# Fitting an antibody to a rotifer papain-family protein

An antibody at this site has to cover greasy side chains while accommodating the hydroxyls and charges scattered among them. Burying a nonpolar group is usually favorable, but a polar group stripped of water needs a new partner. Here both kinds share an exposed helix and the strands and loops beside it.

The target was a peptidase C1A papain C-terminal domain-containing protein from Bdelloidea, and the binder was an antibody Fv. All structures and binding outcomes below were computed, and none was tested by experiment.

Target sequence: MVLSVVSTEVIESLHAIKTKKLVQGSSARVYDCCQTIDDPFDCLKNLTGICRQSDYPDILRQCNPNQCTIYAKFDTINRLTSKSEMTMLSWIQDSTLWAGIDASAESFMLYDKGVYDVSNCEQTIWDHVIQIVGYGVEEGRPFWICKNSWGETWGEQGYIRIVRGKNMCGIATHVIQLDSKQTSGAIRSHNIISIYFLVLLVTMAAKMGDQFN

Starting Fv: VH: EVQLQESGPSLVKPSQTLSLTCSVTGDSDTSSIMSWIRKFPGNKLEYMGYIEGKDYSEYHPSLKSRISITRDTSKNQYYLQLNSVTTEDTATYYCARGLVYYWGQGTSVTVSS VL: DIVLTQSPATLSVTPGDSVSLSCRASQSDDSAIHWYQQKSHESPRLLIKYIPIPSSGIPSRFSGSGSGTDFTLSINSVETEDFGMYFCQQDDDETITFGGGTKLEIK

A model of the two together, with the target as the first chain:
Amino acid sequence: MVLSVVSTEVIESLHAIKTKKLVQGSSARVYDCCQTIDDPFDCLKNLTGICRQSDYPDILRQCNPNQCTIYAKFDTINRLTSKSEMTMLSWIQDSTLWAGIDASAESFMLYDKGVYDVSNCEQTIWDHVIQIVGYGVEEGRPFWICKNSWGETWGEQGYIRIVRGKNMCGIATHVIQLDSKQTSGAIRSHNIISIYFLVLLVTMAAKMGDQFN
Amino acid sequence: EVQLQESGPSLVKPSQTLSLTCSVTGDSDTSSIMSWIRKFPGNKLEYMGYIEGKDYSEYHPSLKSRISITRDTSKNQYYLQLNSVTTEDTATYYCARGLVYYWGQGTSVTVSS
Amino acid sequence: DIVLTQSPATLSVTPGDSVSLSCRASQSDDSAIHWYQQKSHESPRLLIKYIPIPSSGIPSRFSGSGSGTDFTLSINSVETEDFGMYFCQQDDDETITFGGGTKLEIK
């Protein structure tokens, strides 16, 4: 279920960056039609993208791929193999990222606030998926801003800040970026991540009272 | 429309400190990573480092001992300092936004006695 | 450290020709090759953010390909505005590395 939700959110975010409008996608359709051990993106590319949540609201346990029409798509699937967080920093400028992590530590399940930096998680396996939506620095500590799928009462309104630069819990080990061709002038590339980042920071900053600088 | 413009001295003597400014004008984004890159005679490019947020900087390991990248958020300006320059630091210097995606116009610096 | 070797150093062509520019990495890199164009008296411009996707506003005659250590920028039917320098770029753990460049010039 987490694979379907996070995979849908990455495509939603790509669409929102391109069109400046966030539309909720159907993770139920992804669940019904793209059951995989790994990521569902090859399957979703064959289905040409995702549908609106309103057009496929519930898990049917049977794939009805034509119940709805596609509103968001992607052109390429870029899978990180180098564990380079510098590459991720380049990728996040244009899109959010799908990332596998080791979330088995009790401190992750009980996470409330702050920059998450622990020594008791694995860097070579993953048991959970998150969406990396941004980055920042707090008091000289760089971090990734990650959206979790455990509801808004967990962590920082459903988000976790994970320390950047040390492959924390394997955050750089299983990373996927989706990419798409852009029409000229619609979303100028020097503004794309800033617009999306502003939307996310305003949401987080309204609760926390500060912006990252 | 955002513009990046580098400025500073075109000639610096060996052993001095090179100081450059990157000015950002126009309707700017809310935040960005700003980098410095230089192009040597012969067209070789070298990434020098970046600054993120108020004062977090990361530098290329070969320059770490003599480079400083800073910013003034109120002026929307970014600064490069390179200490103890030699003639091998002669280059065109660029600032870039989005790590290395969007480049300024560049400023040529010659290090010569 | 990753070293990027671009070849040829200079490529002389007639407008209308199709060409390929090579970038070879000293270590395998599956994910982080970018391509830049720098025309005379201009700043570098990002052409390919990651193979194979051209940047916004880049003509479709430009395409990137390759994997492992061998990467190629292809220009289908070179136009007079395409002459200039082309650089590949790769990220590693701590830094960003550029290739030595290929000069595309009129024959």
């Amino acid at each position: 279920m987490v694979l379907s939700v996070v995979s849908t959110e990455v495509i939603e975010s790509l669409h929102a960056i391109k069109t400046k409008k966030l539309v909720q996608g159907s993770s139920a359709r992804v669940y019904d039609c793209c059951q995989t051990i790994d990521d569902p993106f090859d399957c979703l590319k064959n289905l040409t993208g995702i549908c609106r949540q309103s057009d496929y609201p519930d898990i049917l346990r049977q794939c009805n791929p034509n119940q709805c029409t596609i509103y968001a798509k992607f052109d390429t699937i870029n899978r990180l193999t180098s564990k380079s967080e510098m590459t991720m920093l380049s990728w996040i400028q244009d899109s959010t990222l799908w990332a596998g992590i080791d979330a088995s530590a009790e401190s992750f399940m009980l996470y409330d606030k702050g920059v998450y930096d622990v020594s008791n998680c694995e860097q070579t396996i993953w048991d959970h998926v998150i969406q990396i939506v941004g980055y920042g620095v707090e008091e000289g500590r760089p971090f990734w801003i990650c959206k979790n799928s455990w509801g808004e009462t967990w962590g920082e309104q459903g988000y976790i800040r994970i320390v950047r630069g040390k492959n924390m819990c394997g955050i750089a080990t299983h990373v996927i970026q989706l990419d798409s061709k852009q029409t000229s002038g619609a979303i100028r590339s020097h503004n794309i991540i800033s617009i999306y980042f502003l939307v996310l920071l305003v949401t987080m900053a309204a609760k926390m009272g500060d912006q990252f600088n | 429309e955002v513009q990046l413009q580098e400025s500073g001295p075109s000639l610096v003597k060996p052993s001095q400190t090179l100081s450059l400014t990157c000015s950002v004008t126009g309707d700017s984004d809310t935040s960005s990573i700003m980098s410095w890159i230089r192009k040597f005679p012969g067209n070789k490019l070298e990434y020098m480092g970046y600054i993120e947020g108020k004062d977090y900087s990361e530098y290329h390991p070969s320059l770490k001992s003599r480079i400083s990248i800073t910013r003034d958020t109120s002026k929307n300006q970014y600064y490069l300092q390179l200490n103890s320059v030699t003639t091998e630091d002669t280059a065109t210097y660029y600032c870039a936004r989005g790590l290395v995606y969007y480049w300024g116009q560049g400023t040529s610096v010659t290090v010569s006695s | 450290d990753i070293v990027l070797t671009q070849s040829p150093a200079t490529l002389s062509v007639t407008p209308g020709d199709s060409v390929s520019l090579s970038c070879r990495a000293s270590q395998s890199d599956d994910s982080a090759i970018h391509w830049y164009q720098q025309k005379s008296h201009e700043s570098p411009r990002l052409l390919i953010k990651y193979i194979p996707i051209p940047s916004s506003g880049i003509p479709s005659r430009f395409s990137g390909s390759g994997s492992g250590t061998d990467f190629t920028l292809s220009i289908n039917s070179v136009e007079t505005e395409d002459f200039g320098m082309y650089f590949c770029q790769q990220d590693d753990d701590e830094t960003i590395t550029f290739g030595g460049g290929t000069k595309l010039e009129i024959k």

The prefixes H: and L: mark the antibody's heavy and light chains, and residues without a prefix belong to the target. Numbering runs sequentially along each chain.

At the start, both chains gripped the target helix running from M86 to D94. CDR-H2 reached the strand carrying Y135 and V137, while CDR-L2 lay against T76, N78 and D179. Each mutant was built on the best design so far, the template, and compared with it.

## H:Y50W + H:E52V + L:I53Y

Predicted binding was sharply reduced, and the mutant had no reliable pose. In CDR-H2, H:Y50 had rested on M86, while H:E52 lay against Y135 and V137 and formed a salt bridge with R164. Valine cannot replace that charge pair. The larger rings at H:50 and at L:53, beside T76 and D179, may also have caused crowding.

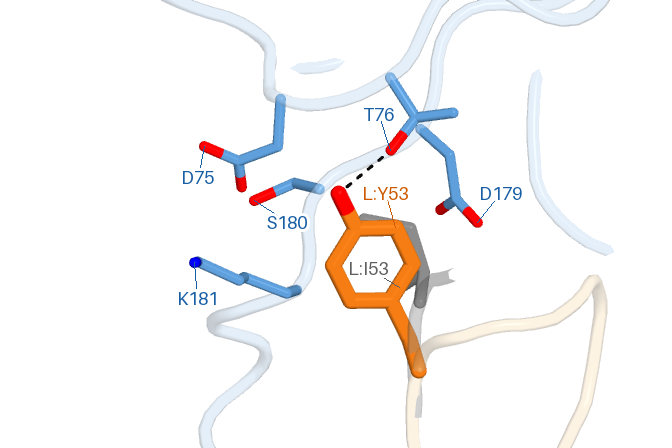
L:I53Y near target D75, T76, D179, S180 and K181, with the old side chain in gray, the new one in orange and target residues in blue. The close-ups each come from a single predicted structure, whose polar contacts are dashed; the text counts only contacts that most of the models share.

## H:D29T + H:Y56M + L:P54W

Predicted affinity fell steeply, leaving no dependable model of the complex. H:D29 and L:P54 had only grazed H190 and K181, respectively, whereas H:Y56 in CDR-H2 had covered V137, G140 and P142. Trading its flat ring for flexible methionine was a plausible cause, although replacing the proline could also have reshaped CDR-L2.

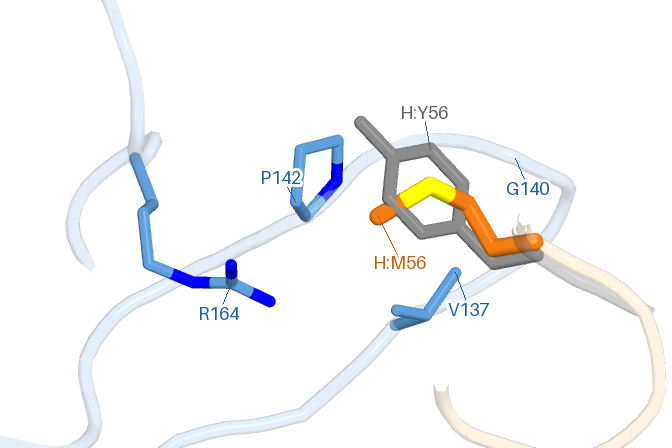
H:Y56M beside target V137, G140, P142 and R164.

## H:S31L + H:Y102V

This pair left predicted binding essentially unchanged and was not kept. H:S31 in CDR-H1 had brushed F197, but leucine found no stable partner. Neither residue at H:102 in CDR-H3 held a contact. Elsewhere, L:I96 lost its packing on M86 and L:K49 came near the like-charged R188, at no evident net cost.

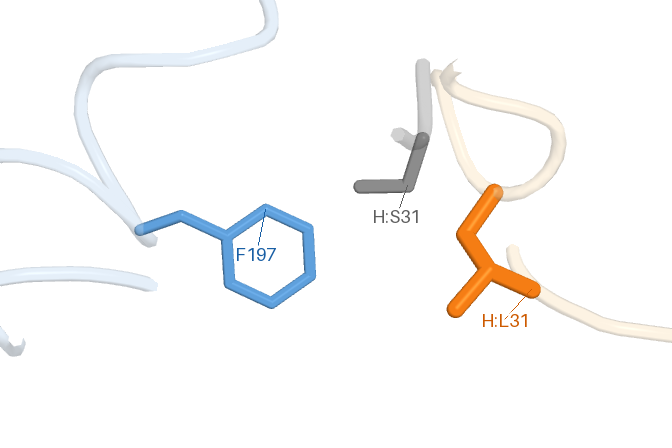
H:S31L with target F197.

## L:D30E

Lengthening this CDR-L1 acid made no real difference to predicted affinity. Glutamate sat against T81 as aspartate had, offering the same charge to the same neighbor. L:Y50 gained a hydrogen bond to Q177, but the template stayed as it was.

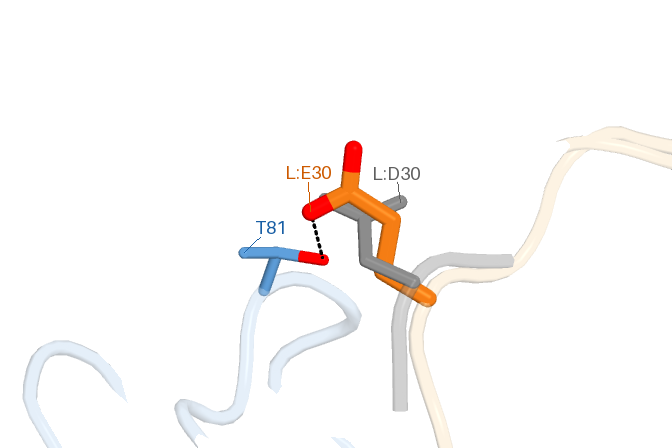
L:D30E next to target T81.

## L:I53L + L:D93M + L:I96V

Predicted binding held about level, so these changes were dropped. L:53 slid from T76 and D179 to D179, S180 and K181. In CDR-L3, methionine settled against K83 and S84 where aspartate had made only glancing contact, while the shorter L:V96 nearly let go of M86. Gains and losses may have cancelled.

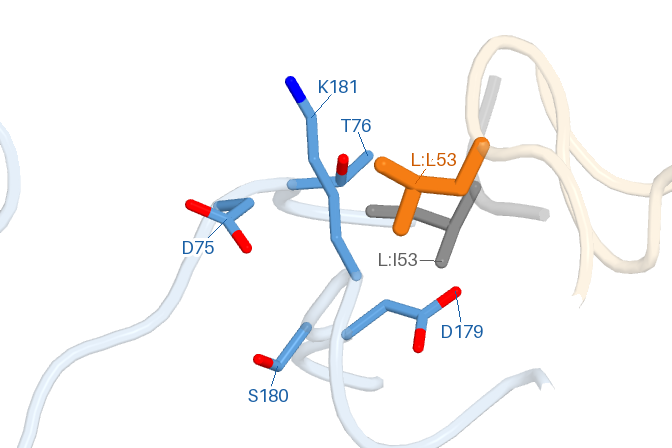
L:I53L among target D75, T76, D179, S180 and K181.

## H:R97G + L:Y50F

Predicted affinity was about the same, and the template was retained. Glycine removed the contact between H:R97 in CDR-H3 and H190. In CDR-L2, phenylalanine kept the tyrosine's contact with N78 and also reached W91 and Q177. Either the arginine and the hydroxyl mattered little in this pose, or the extra ring packing made up for them.

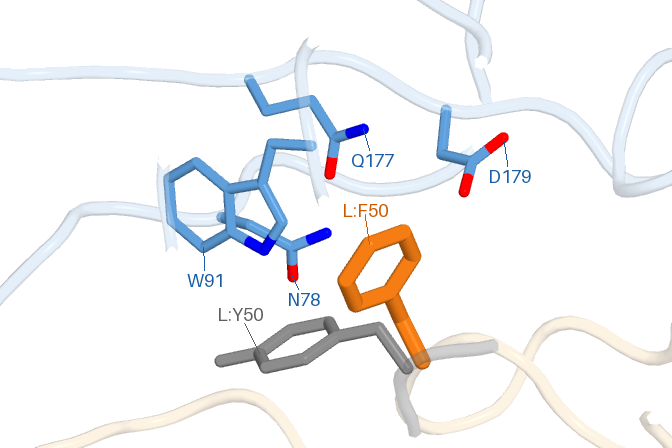
L:Y50F with target N78, W91, Q177 and D179.

## H:G53Y + H:Y56M + H:R97I

The mutant suffered a large drop in predicted binding and could not be placed with confidence. H:Y56 again lost the ring that covered V137, G140 and P142. H:G53, which had skimmed N213, gained a bulky side chain that may have strained the same loop. H:R97 had already been removed without net harm, making it a weaker suspect.

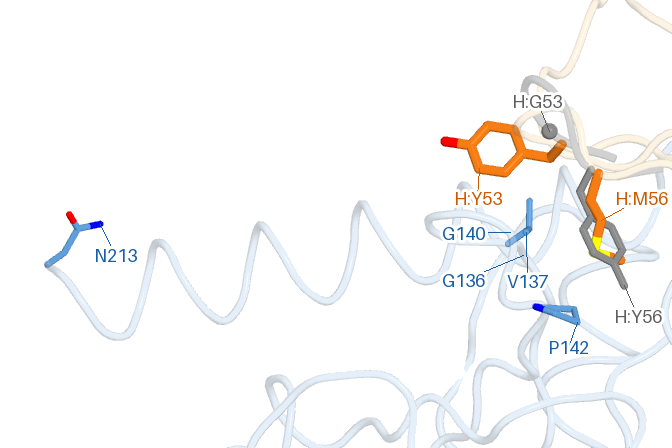
H:Y56M and H:G53Y near target G136, V137, G140, P142 and N213.

## H:D29N + H:Y102V + L:D92H

Predicted affinity decreased. The backbone of L:D92 in CDR-L3 had hydrogen-bonded to S84, but with histidine there only a faint contact with S82 remained. Histidine has the same backbone groups, so a local shift seems likely. H:N29 lost the aspartate's marginal contact with H190, and H:102 stayed out of contact. The missing hydrogen bond was a plausible, unproven cause.

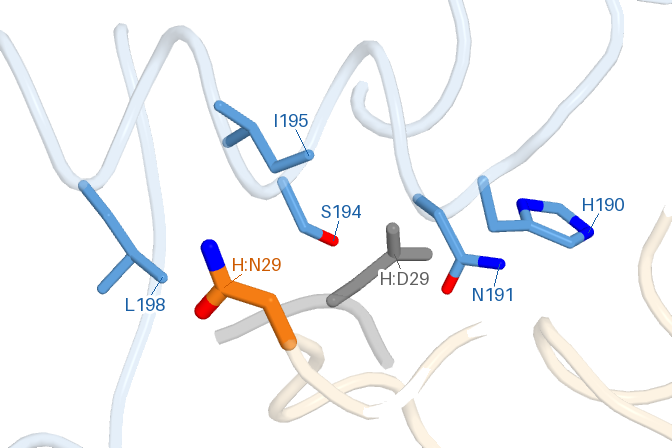
H:D29N near target H190, N191, S194, I195 and L198.

## H:G53D + L:D91R

Predicted binding was reduced with this pair. L:D91 in CDR-L3 had touched T87 and hydrogen-bonded to S90. Arginine preserved both interactions and added M86. H:53 traded a slight contact with N213 for one with V137, and H:Y50 gained a hydrogen bond to R164. These contacts do not explain the decline, although putting either new charge near nonpolar surface could have been costly.

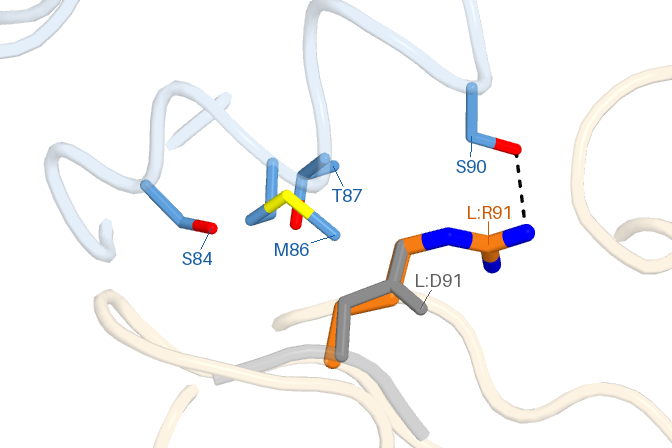
L:D91R against target S84, M86, T87 and S90.

## H:Y56V + H:Y102Q + L:S31V

A heavy loss of predicted affinity followed, with no trustworthy pose. H:Y102 had held no contact, and L:S31 in CDR-L1 had only skirted R79, T81, S82 and W91. The clearest sacrifice was H:Y56, since valine is probably too short to span V137, G140 and P142.

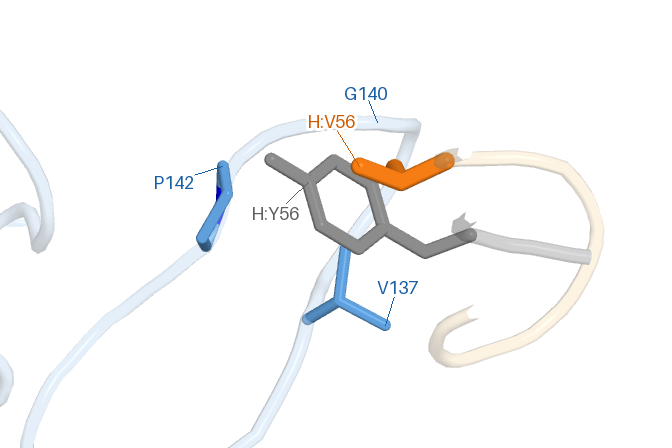
H:Y56V facing target V137, G140 and P142.

## L:S31A

Predicted binding was effectively unchanged, and serine stayed. Alanine gave up the light contacts with R79, T81, S82 and W91, suggesting that the hydroxyl contributed little at this edge of the interface.

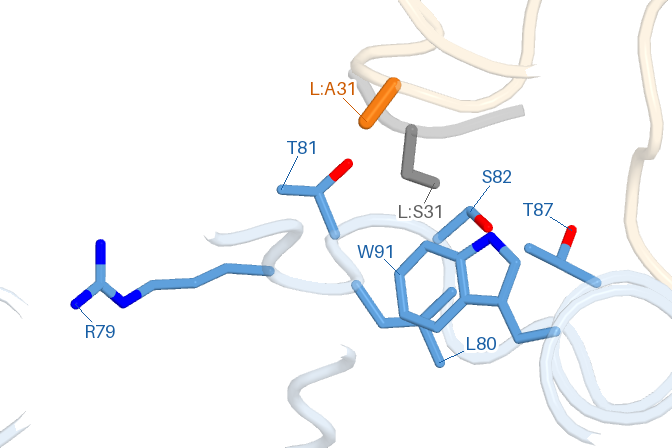
L:S31A near target R79, L80, T81, S82, T87 and W91.

## H:G98N

Predicted affinity increased, and this mutant became the template. Both glycine and asparagine at this CDR-H3 position barely reached Q93, so direct contact does not explain the gain. Asparagine may have restricted a flexible loop while placing a compatible amide near the glutamine. With no other change present, the credit belonged to H:G98N.

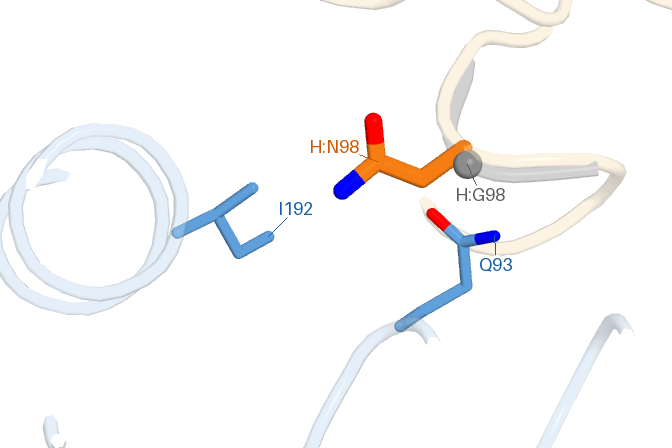
H:G98N with target Q93 and I192.

## H:E52L + H:Y56W + L:D30K

Predicted binding was greatly reduced, and no convincing pose emerged. Leucine removed the acid that paired with R164, and tryptophan replaced the tyrosine on V137, G140 and P142. Lysine reversed the charge of L:D30, which hydrogen-bonded to S82 in this template. An aromatic ring at H:56 was not enough to rescue the combination.

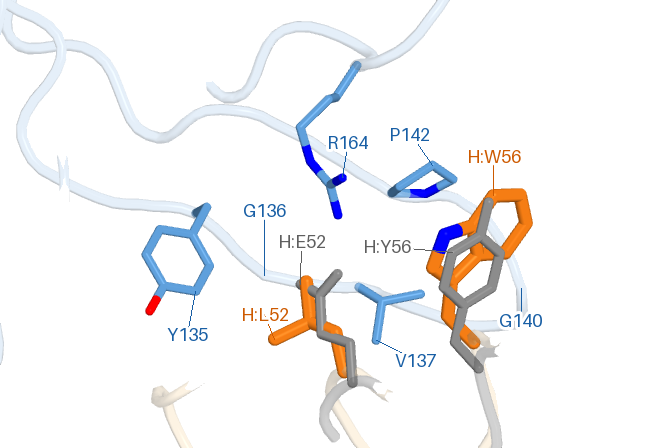
H:E52L and H:Y56W beside target Y135, G136, V137, G140, P142 and R164.

## L:D30N + L:D91V

Predicted binding improved, and both changes were carried forward. L:N30 gave up the hydrogen bond to S82. L:V91 kept the aspartate's packing on M86 and T87 but lost its hydrogen bonds to T87 and S90. The pose shifted, bringing H:Y47 onto M86 and H:Y101 onto D94, and letting H:N98 hydrogen-bond to Q93.

A small neutral side chain may suit the surface around M86 better than either aspartate or arginine, because a charge is expensive to bury. The two changes were not tested separately, however.

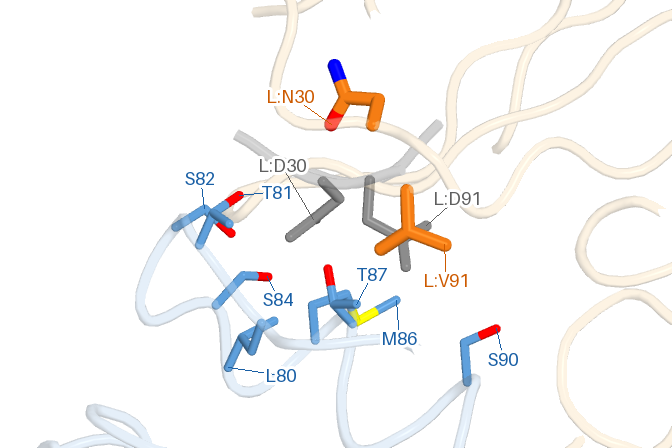
L:D91V and L:D30N near target L80, T81, S82, S84, M86, T87 and S90.

## H:D29S + L:K49Y + L:Y50L

Predicted affinity decreased markedly, so the template stood. Tyrosine at framework position L:49 still touched D94 but could not form the lysine's salt bridge. In the shifted pose, L:Y50 had hydrogen-bonded to S90, D94 and the backbone of S90 and W91, while packing on W91, D94 and Q177. Leucine touched D94, Q177 and D179 without any of those bonds.

The bond from H:N98 to Q93 and the packing of L:I53 on T76 also disappeared, while H:D29S lost only a slight contact with S194. Stripping polar partners from the helix was the likeliest cause.

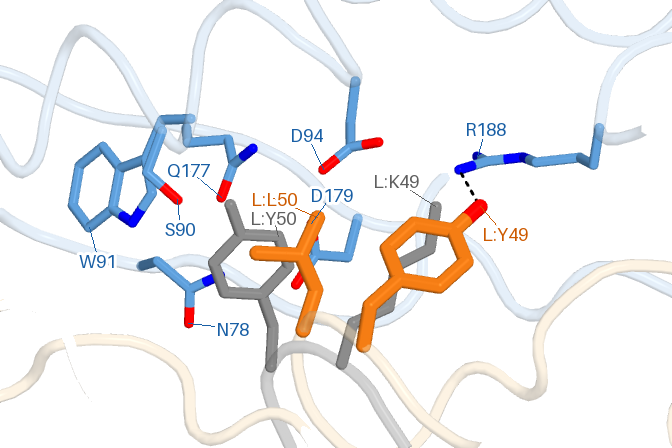
L:Y50L and L:K49Y with target N78, S90, W91, D94, Q177, D179 and R188.

## H:I33V + H:Y101R + L:A32S

Predicted binding was improved, and all three changes were kept. H:Y101 in CDR-H3 had lain against Q93 and D94, hydrogen-bonding to the latter. Arginine formed a salt bridge with D94 and hydrogen-bonded to the side chain and backbone of S90. H:V33 preserved the packing on L89 and Y135, and L:32 had no lasting contact before or after.

Elsewhere, L:K49 moved from D94 to a salt bridge with D179, H:N98 settled against Q93, and H:Y102 reached H190. Supplying a positive partner to each acid probably helped, though the arginine was not tested alone.

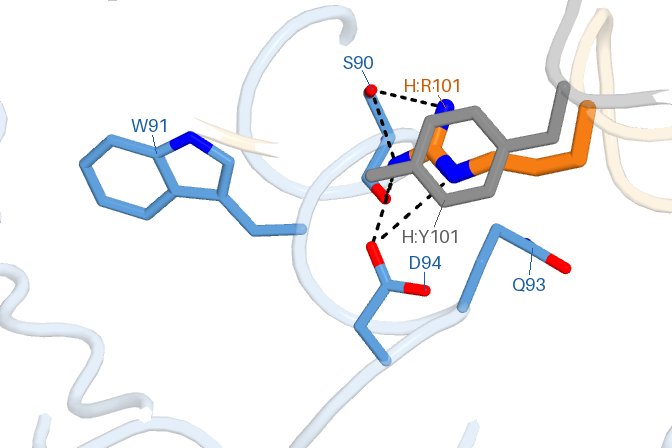
H:Y101R against target S90, W91, Q93 and D94.

## The resulting design

That mutant was the best overall, with a confidently modelled interface and far better predicted binding than the starting Fv. It carried H:I33V + H:G98N + H:Y101R + L:D30N + L:A32S + L:D91V.

Final Fv: VH: EVQLQESGPSLVKPSQTLSLTCSVTGDSDTSSVMSWIRKFPGNKLEYMGYIEGKDYSEYHPSLKSRISITRDTSKNQYYLQLNSVTTEDTATYYCARNLVRYWGQGTSVTVSS VL: DIVLTQSPATLSVTPGDSVSLSCRASQSDNSSIHWYQQKSHESPRLLIKYIPIPSSGIPSRFSGSGSGTDFTLSINSVETEDFGMYFCQQVDDETITFGGGTKLEIK

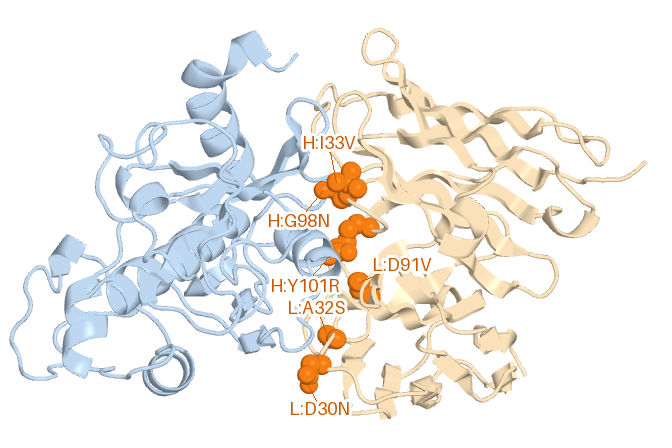
The whole final complex, with the target in pale blue, the binder in pale orange and side chains that differ from the start as orange spheres.

## What this target wants from a binder

The predictions favor uncharged cover over the M86, T87 and L89 end of the helix, supplied by H:V33, H:Y50, H:L99, L:V91 and L:I96. From S90 to D94 they favor hydrogen-bond donors and positive charge: an amide at H:98 beside Q93, and arginine at H:101 for S90 and D94. Next door, tyrosine at L:50 packed on W91 and bonded to D94 and Q177, while lysine at L:49 paired with D179.

On the CDR-H2 side, the predictions favor keeping an acid at H:52 for R164 and tyrosine at H:56 over V137 and P142. Every mutant that altered either lost its pose, although all carried other changes too.

The combinations to avoid, by the same predictions, are those that disturb this CDR-H2 pair, remove the polar groups of L:49 and L:50 together, or add charges at H:53 and L:91 together. Peripheral changes such as L:D30E and L:S31A offered no predicted gain. The changes that were carried forward clustered mainly around the helix.